# Substitutions in a nanobody against Pseudomonas acyl carrier protein

The target was an acyl carrier protein from Pseudomonas.

Target sequence: MDRFAIEKKVIRYVCELAGVEQIAKTDELFSSGRLTSLKALSLIQWMESTFSIAVEGRDISPDNLRSVEAVSRFIELKTSR

Starting nanobody, numbered sequentially along the chain: QVQLQESGGGLVQAGGSLRLSCAASAANVRFVLVGWYRQAPGKERAAAAAALGDDSTSAADSVKGRFTISRDNAKNTVYLQMNSLKPEDTAVYYCAAIISRPGSGLYWGQGTQVTVSS

Predicted structure:
Amino acid sequence: MDRFAIEKKVIRYVCELAGVEQIAKTDELFSSGRLTSLKALSLIQWMESTFSIAVEGRDISPDNLRSVEAVSRFIELKTSR
Amino acid sequence: QVQLQESGGGLVQAGGSLRLSCAASAANVRFVLVGWYRQAPGKERAAAAAALGDDSTSAADSVKGRFTISRDNAKNTVYLQMNSLKPEDTAVYYCAAIISRPGSGLYWGQGTQVTVSS
Repeated sequence: MDRFAIEKKVIRYVCELAGVEQIAKTDELFSSGRLTSLKALSLIQWMESTFSIAVEGRDISPDNLRSVEAVSRFIELKTSR
Repeated sequence: QVQLQESGGGLVQAGGSLRLSCAASAANVRFVLVGWYRQAPGKERAAAAAALGDDSTSAADSVKGRFTISRDNAKNTVYLQMNSLKPEDTAVYYCAAIISRPGSGLYWGQGTQVTVSS
């Protein structure tokens, strides 16, 4: 699955989680308060089921989760293995 | 191999309290993300409360202010304190977690029944 297809899916799901109609790829998800720890759990569960990847403890970091762009890059990296 | 095991469920009167435990089967486990889900009869499993890292916690609106997550890292255990229980809180409660071990992903417990009588 290419990067743009991943980003489209991530934007759709993150918008549902945050209760917003649109979100920029670089918008902060957690430091802005758009997503809570409850929604982080939902996001990670959705990532694992949707893309058939495992999200490990070391993967849980701002570099991987701070934005749609970061999440999408992380998913792309995990699925290309 | 790590397993999560819930305990502390049971029958309680409305207005009462229970504390659920979720213990990891291995030593030296750090909980990176932990969540409590519940599934009421005839309903889909839904997230009730979660904690990310050491100090970021949140709960679903239906249990906000009544349910609190805490942890005892020395015992590799996470707790769900449930206060002011209502009949609608009746469900099987599941612990889910991402832990510090590599290659793990989300682990799930087997569930513990909580029944709140009116």

All structures and effects on binding described here were computed, not measured.

## Proline 102 to serine and leucine 106 to proline

Both substitutions lay in the nanobody's CDR3, where Pro102 grazed target Glu56 and Arg58, and Leu106 rested on target Gln45 while its backbone hydrogen-bonded to Glu48. The variant ranked far lower than its parent, the starting design. No reliable complex emerged. Removing one proline and adding another may have reshaped the loop.

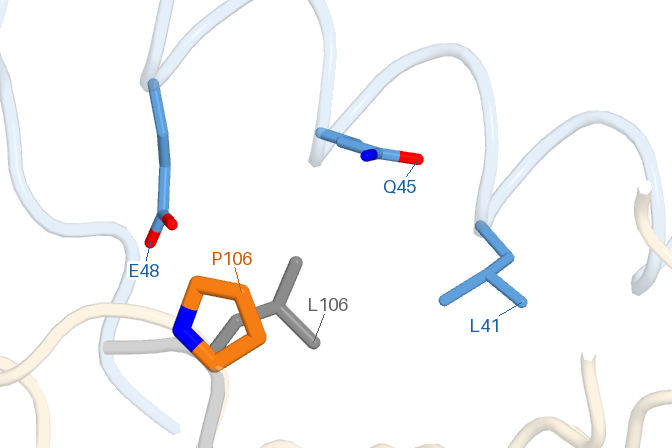
Leucine 106 to proline, overlaid on the parent's pose near target Leu41, Gln45 and Glu48, with the old side chain gray, the new one orange and target residues blue. These views use one predicted model apiece and draw its polar contacts as dashes; only those that persist from model to model count as bonds in the text.

## Serine 56 to glutamate

The nanobody's Ser56, in CDR2, lightly touched target Ser37. With glutamate there, predicted affinity was higher, and this variant became the parent. The new side chain was just as peripheral, although nanobody Ala50 now packed against target Ser37. Any benefit may have been indirect, through the seating of CDR2.

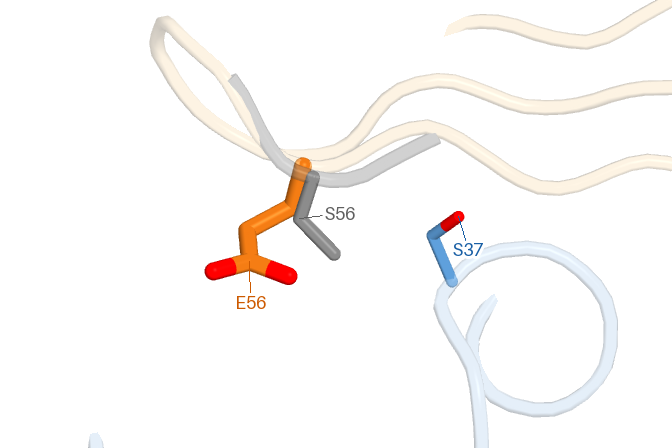
Serine 56 to glutamate beside target Ser37.

## Alanine 59 to leucine

Ala59 of CDR2 made only glancing contact with target Leu38. Leucine left predicted affinity about the same, and the parent was kept. The larger side chain still only brushed Leu38, so it probably buried little extra surface.

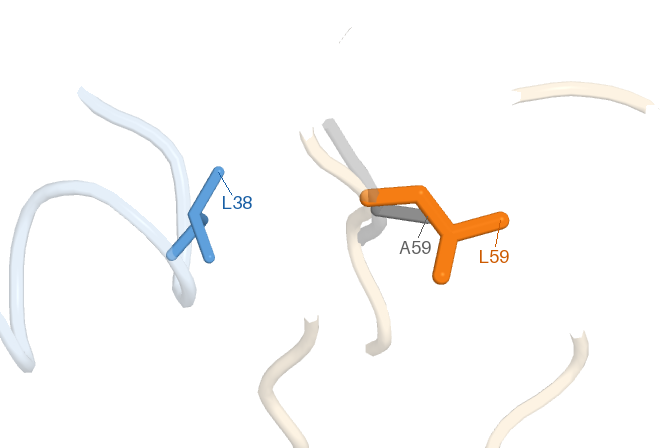
Alanine 59 to leucine beside target Leu38.

## Isoleucine 98 to leucine and proline 102 to arginine

In CDR3, Ile98 packed against target Ile44, Val55, Glu56 and Ile60, while Pro102 skimmed target Glu56. The variant was predicted to bind much more weakly. Leu98 kept the hydrophobic partners but lost the glutamate, and Arg102 found no lasting partner. Altered packing or the loss of proline's rigidity could have been responsible.

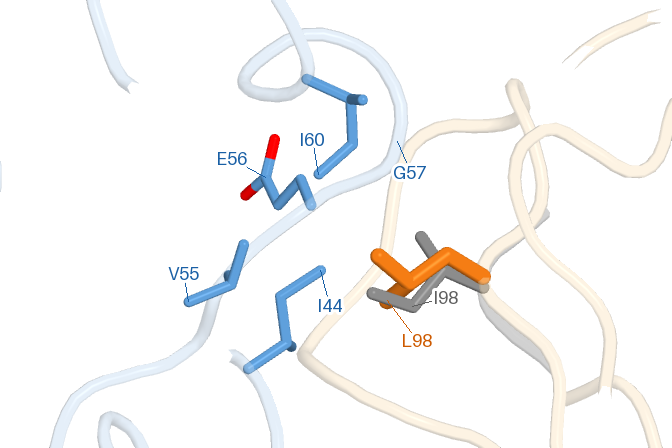
Isoleucine 98 to leucine among target Ile44, Val55, Glu56 and Ile60.

## Serine 58 to asparagine and glycine 103 to serine

Ser58 of CDR2 hydrogen-bonded to target Ser37 and to the backbone of target Leu38, and Gly103 of CDR3 just reached target Glu56. The pair was computed to be strongly unfavorable, with no dependable binding geometry. Asparagine may have been too long to reproduce serine's bonds, or CDR3 may have needed glycine's flexibility.

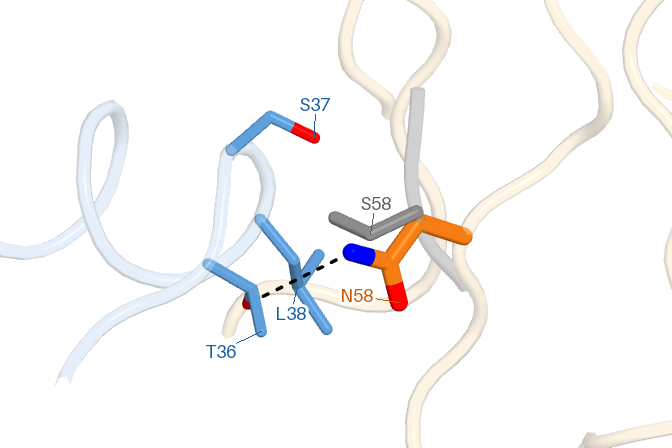
Serine 58 to asparagine near target Thr36, Ser37 and Leu38.

## Leucine 52 to lysine

Leu52, in CDR2, lay against target Ser37. Lysine was expected to reduce affinity. It only grazed target Ser37 and Ile60, and although nanobody Leu33 gained packing on target Ala40, nanobody Ala50 and Ser58 lost their hydrogen bonds to Ser37. Leucine's packing apparently helped hold the neighboring polar contacts in place.

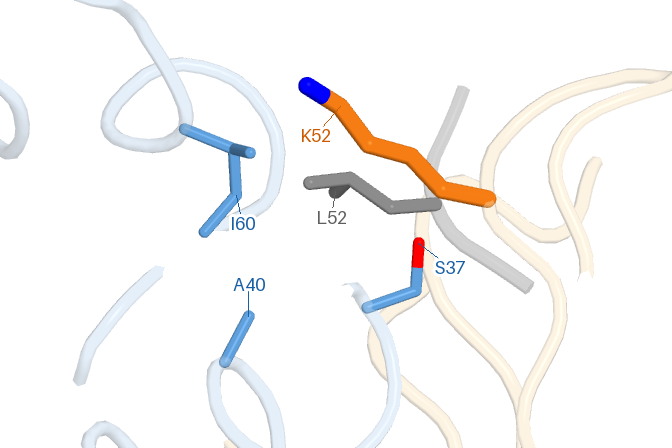
Leucine 52 to lysine near target Ser37, Ala40 and Ile60.

## Proline 102 to tyrosine and glycine 105 to arginine

These CDR3 residues had only light contacts, Pro102 with target Glu56 and Gly105 with target Glu48, Ala54 and Val55. Predicted affinity was far lower for the variant, which could not be placed on the target with confidence. Arginine might have suited the nearby acids, but proline and glycine often set a loop's shape, and that role may have mattered more.

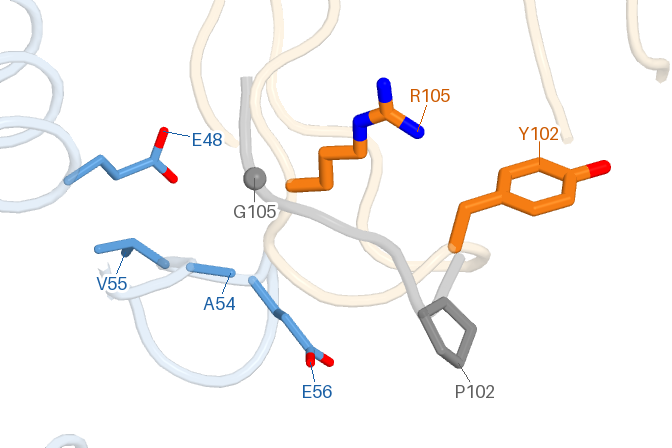
Proline 102 to tyrosine and glycine 105 to arginine, overlaid on the parent's pose near target Glu48, Ala54, Val55 and Glu56.

## Glycine 35 to tyrosine and alanine 51 to aspartate

Gly35 of CDR1 sat at the edge of target Leu41, and Ala51 of CDR2 at the edge of target Ser37. This variant ranked far below the parent and had no trustworthy pose. The ring may have crowded Leu41, or the aspartate's charge may have been poorly accommodated.

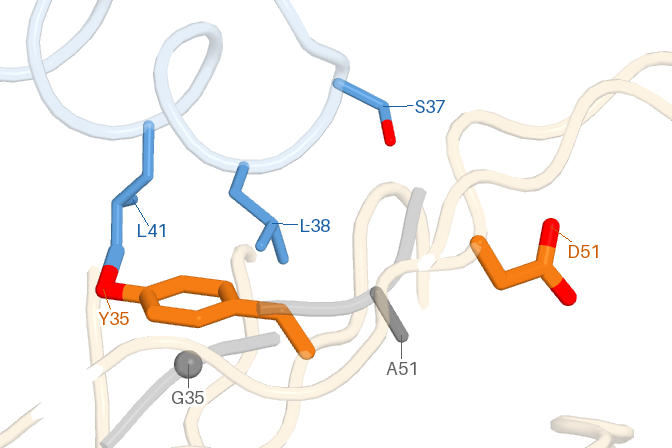
Glycine 35 to tyrosine and alanine 51 to aspartate near target Ser37, Leu38 and Leu41.

## Leucine 106 to glycine

In the parent, CDR3's Leu106 leaned on target Gln45. Glycine alone was expected to reduce affinity sharply, and the complex became uncertain. Removing the side chain probably took away contact with the target helix and loosened the loop.

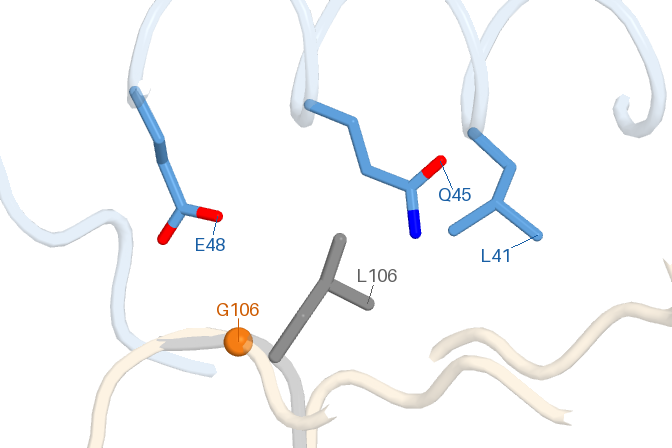
Leucine 106 to glycine near target Leu41, Gln45 and Glu48.

## Leucine 33 to tryptophan and threonine 57 to leucine

Leu33 of CDR1 nestled against target Leu41 and Ile60, whereas Thr57 of CDR2 hardly met target Ser37. Together the substitutions were computed to be highly unfavorable. No convincing pose was found. Tryptophan may have overfilled the space that leucine occupied, though an effect of position 57 could not be excluded.

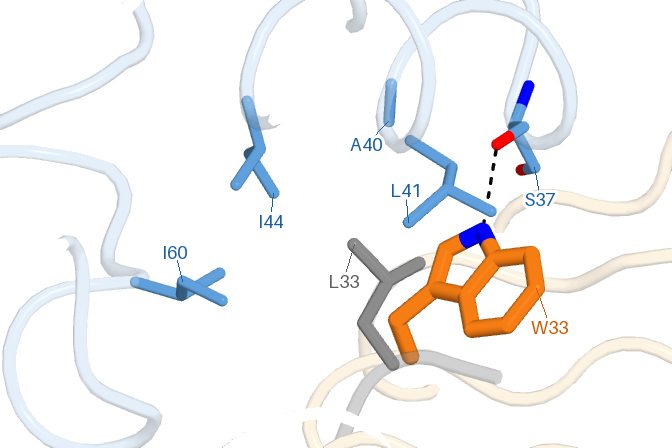
Leucine 33 to tryptophan near target Ala40, Leu41, Ile44 and Ile60.

## Serine 58 to leucine and isoleucine 98 to leucine

The nanobody's Ser58 supplied hydrogen bonds to target Ser37 and Leu38, and its Ile98 covered target Ile44, Val55, Glu56 and Ile60. The variant was predicted to bind far more weakly, without a well-defined pose. Leucine at 58 lacked the bonding hydroxyl, a plausible cause, but leucine at 98 had also appeared in an earlier low-ranking pair.

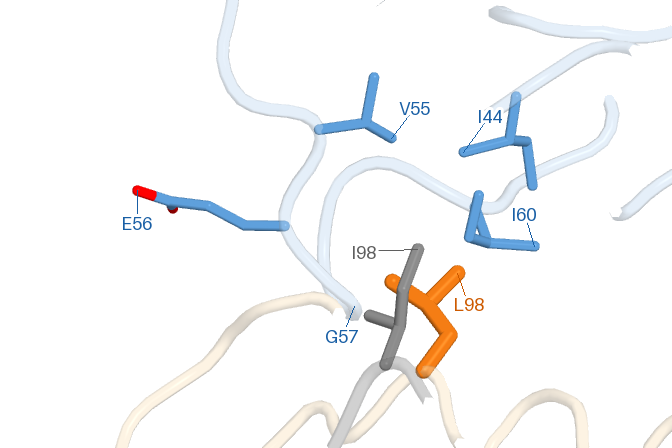
Isoleucine 98 to leucine, with target Ile44, Val55, Glu56 and Ile60.

## Leucine 52 to alanine

This substitution shortened the CDR2 side chain that packed against target Ser37. The variant ranked much lower, and its position on the target was unresolved. Lysine had cost less here, suggesting that a long side chain offered some support that a methyl group could not.

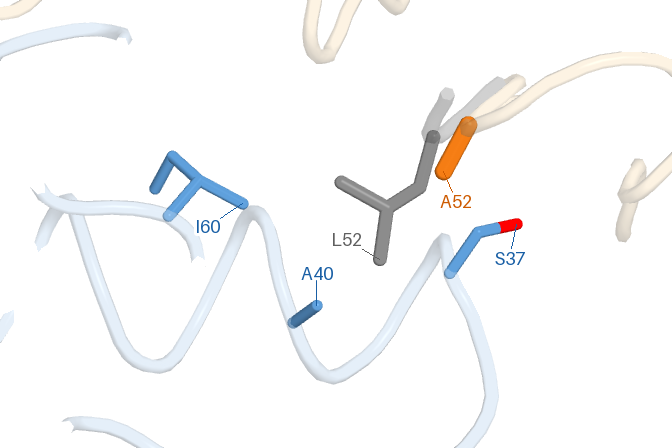
Leucine 52 to alanine near target Ser37, Ala40 and Ile60.

## Valine 32 to histidine

Val32 of CDR1 packed against target Gly57 and Ile60. Predicted affinity was lower with histidine. The ring kept Gly57 but lost Ile60, and nanobody Ala50 no longer packed on target Ser37. A compact, nonpolar side chain seemed the better match for the isoleucine.

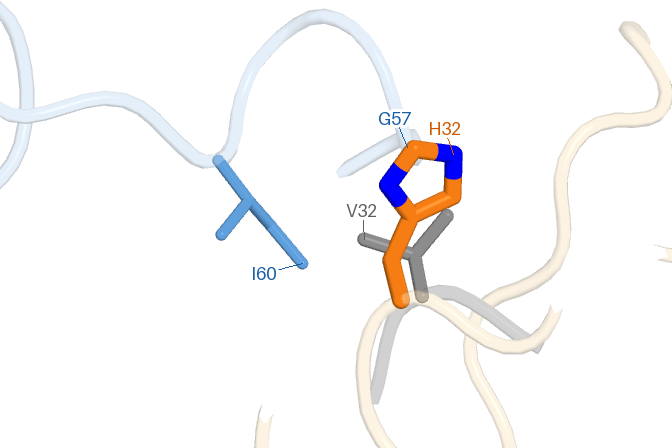
Valine 32 to histidine beside target Gly57 and Ile60.

## Alanine 50 to leucine and serine 58 to histidine

Within CDR2, Ala50 fitted against target Ser37, Leu38 and Leu41 and bonded to Ser37 through its backbone, while Ser58 hydrogen-bonded to Ser37 and Leu38. Enlarging both was computed to be very unfavorable. The variant had no credible pose, perhaps because the added bulk kept CDR2 beyond hydrogen-bonding distance.

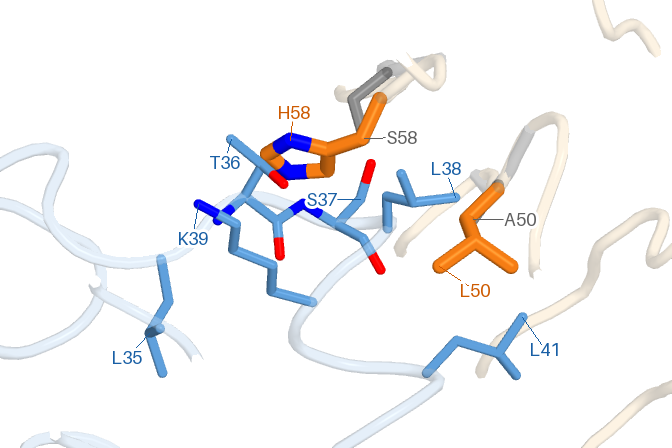
Alanine 50 to leucine and serine 58 to histidine, overlaid on the parent's pose near target Thr36, Ser37, Leu38 and Leu41.

## Glutamate 56 to aspartate and serine 58 to lysine

The nanobody's Glu56 brushed target Ser37, near the hydrogen bonds from nanobody Ser58 to target Ser37 and Leu38. The pair was expected to reduce affinity greatly and gave no reliable complex. Lysine was a poor stand-in for a short hydroxyl side chain, making it the likelier cause, although neither substitution was tested alone.

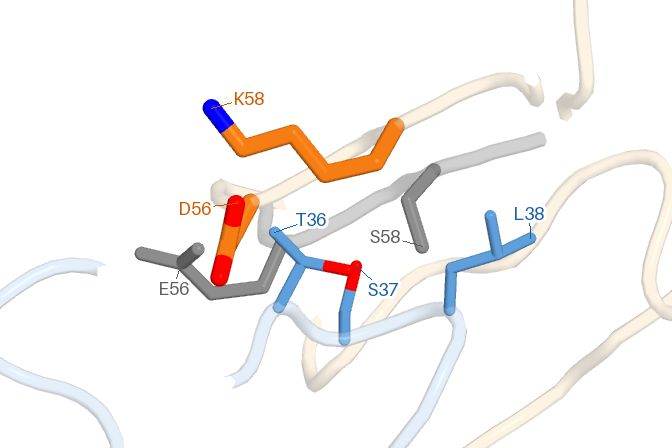
Glutamate 56 to aspartate and serine 58 to lysine near target Thr36, Ser37 and Leu38.

## Serine 104 to alanine and leucine 106 to arginine

In CDR3, Ser104 lightly touched target Glu48 and Ala54, and Leu106 packed on target Gln45. The variant was predicted to bind more tightly and became the parent.

Arg106 formed a salt bridge with target Glu48, while Ala104 now grazed target Glu56 and Gly57. Nanobody Ser58 gained packing on target Thr36, but framework Ala47 lost target Leu38, and nanobody Ile98 lost target Ile44 and Val55. The charge pairing plausibly outweighed those losses, though the alanine may have contributed.

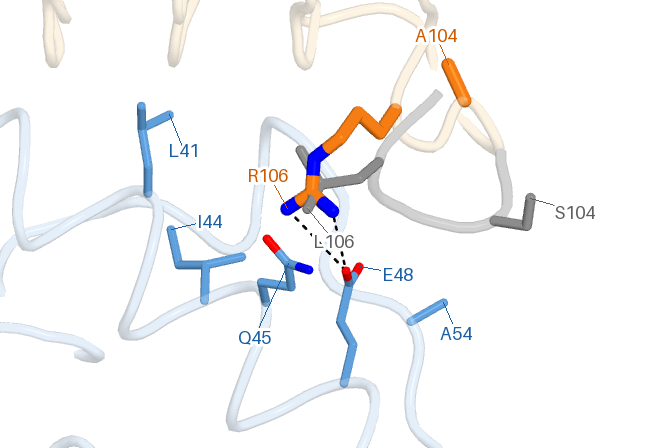
Serine 104 to alanine and leucine 106 to arginine near target Ile44, Gln45, Glu48 and Ala54.

## Alanine 50 to tyrosine

Ala50 of CDR2 remained close against target Ser37, Leu38 and Leu41, with a backbone hydrogen bond to Ser37. With tyrosine, predicted affinity was much lower and no pose could be trusted. This single substitution suggested that the site had no room for a ring.

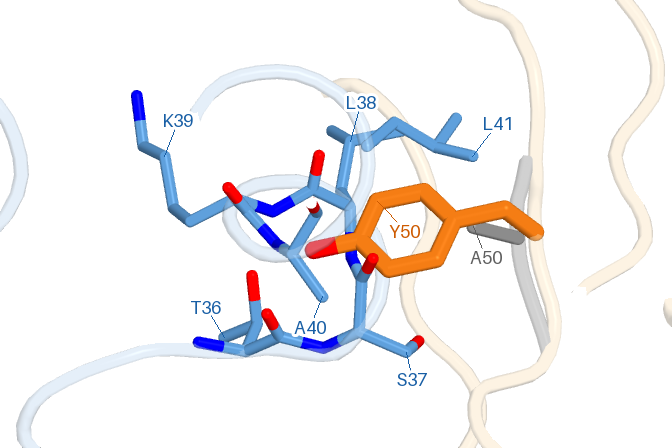
Alanine 50 to tyrosine, overlaid on the parent's pose near target Ser37, Leu38, Ala40 and Leu41.

## Alanine 51 to leucine and isoleucine 98 to tyrosine

Ala51 of CDR2 made slight contact with target Ser37, and Ile98 of CDR3 by now packed only on target Glu56 and Ile60. The variant ranked higher and replaced the parent.

Tyr98 packed against target Ile44, Val55 and Ile60 and hydrogen-bonded to target Glu48, while Leu51 stayed marginal. The backbone of nanobody Glu56 bonded to target Ser37, and that of nanobody Ala104 to the backbone of target Gly57. Tyrosine's ring and hydroxyl appeared to suit a hydrophobic patch bordered by an acid, but its effect was not separated from that of Leu51.

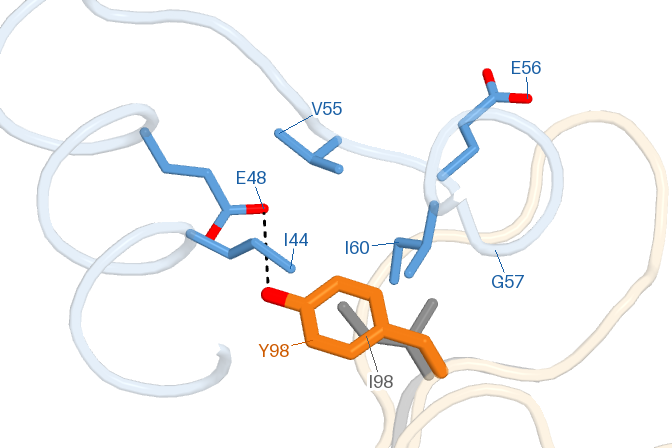
Isoleucine 98 to tyrosine among target Ile44, Glu48, Val55 and Ile60.

## Alanine 50 to threonine and leucine 52 to threonine

Both CDR2 residues packed on target Ser37, with Ala50 also bonding to it through the backbone and contacting target Leu38 and Leu41. The pair was computed to be strongly unfavorable.

Thr50 kept the packing and hydrogen-bonded to Ser37 and the Leu38 backbone, but Thr52 scarcely reached Ser37. Nanobody Leu33 lost target Ala40, nanobody Ser58 lost its packing on target Thr36, and nanobody Glu56 lost its bond to target Ser37. The new hydrogen bonding apparently could not offset a poorer fit around it.

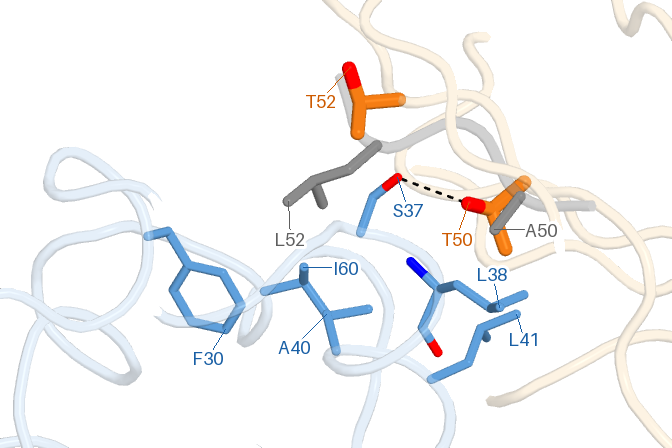
Alanine 50 to threonine and leucine 52 to threonine near target Ser37, Leu38, Ala40 and Leu41.

## The final design

The best design carried alanine 51 to leucine, serine 56 to glutamate, isoleucine 98 to tyrosine, serine 104 to alanine and leucine 106 to arginine. It ranked far higher than the starting nanobody, and its interface was predicted with confidence.

Final sequence: QVQLQESGGGLVQAGGSLRLSCAASAANVRFVLVGWYRQAPGKERAAAAALLGDDETSAADSVKGRFTISRDNAKNTVYLQMNSLKPEDTAVYYCAAYISRPGAGRYWGQGTQVTVSS

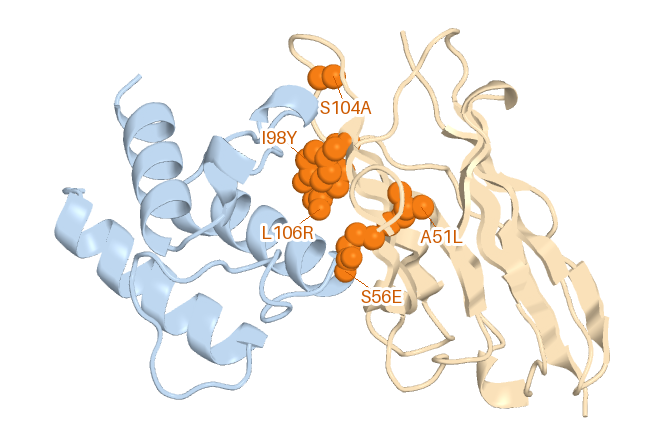
The whole final complex, with the target pale blue, the nanobody pale orange and side chains that differ from the start as orange spheres.

## What the predictions favored on this target

Around target Ser37 and Leu38, the predictions favored a close-fitting CDR2, with a small alanine at 50, leucine for packing at 52 and serine for hydrogen bonding at 58. Glutamate was preferred to serine at nanobody position 56, despite little direct contact.

The target's hydrophobic surface, including Leu41, Ile44, Val55 and Ile60, was covered by the nanobody's nonpolar Val32 and Leu33 and its aromatic Tyr37 and Tyr98. Target Glu48 was best matched by a positive charge at nanobody position 106 and a hydroxyl at 98, although each arrived with a second substitution. The backbones of nanobody Gly103 and Ala104 bonded to target Glu56 and Gly57, respectively.

The predictions argued against a bulky residue at nanobody position 50, histidine at 32, lysine or alanine at 52, and glycine at 106. Every variant that enlarged nanobody Gly35 or Ser58, or replaced Pro102, Gly103 or Gly105, also ranked far lower. Those substitutions all came in pairs, so the case for keeping each of these residues was less certain.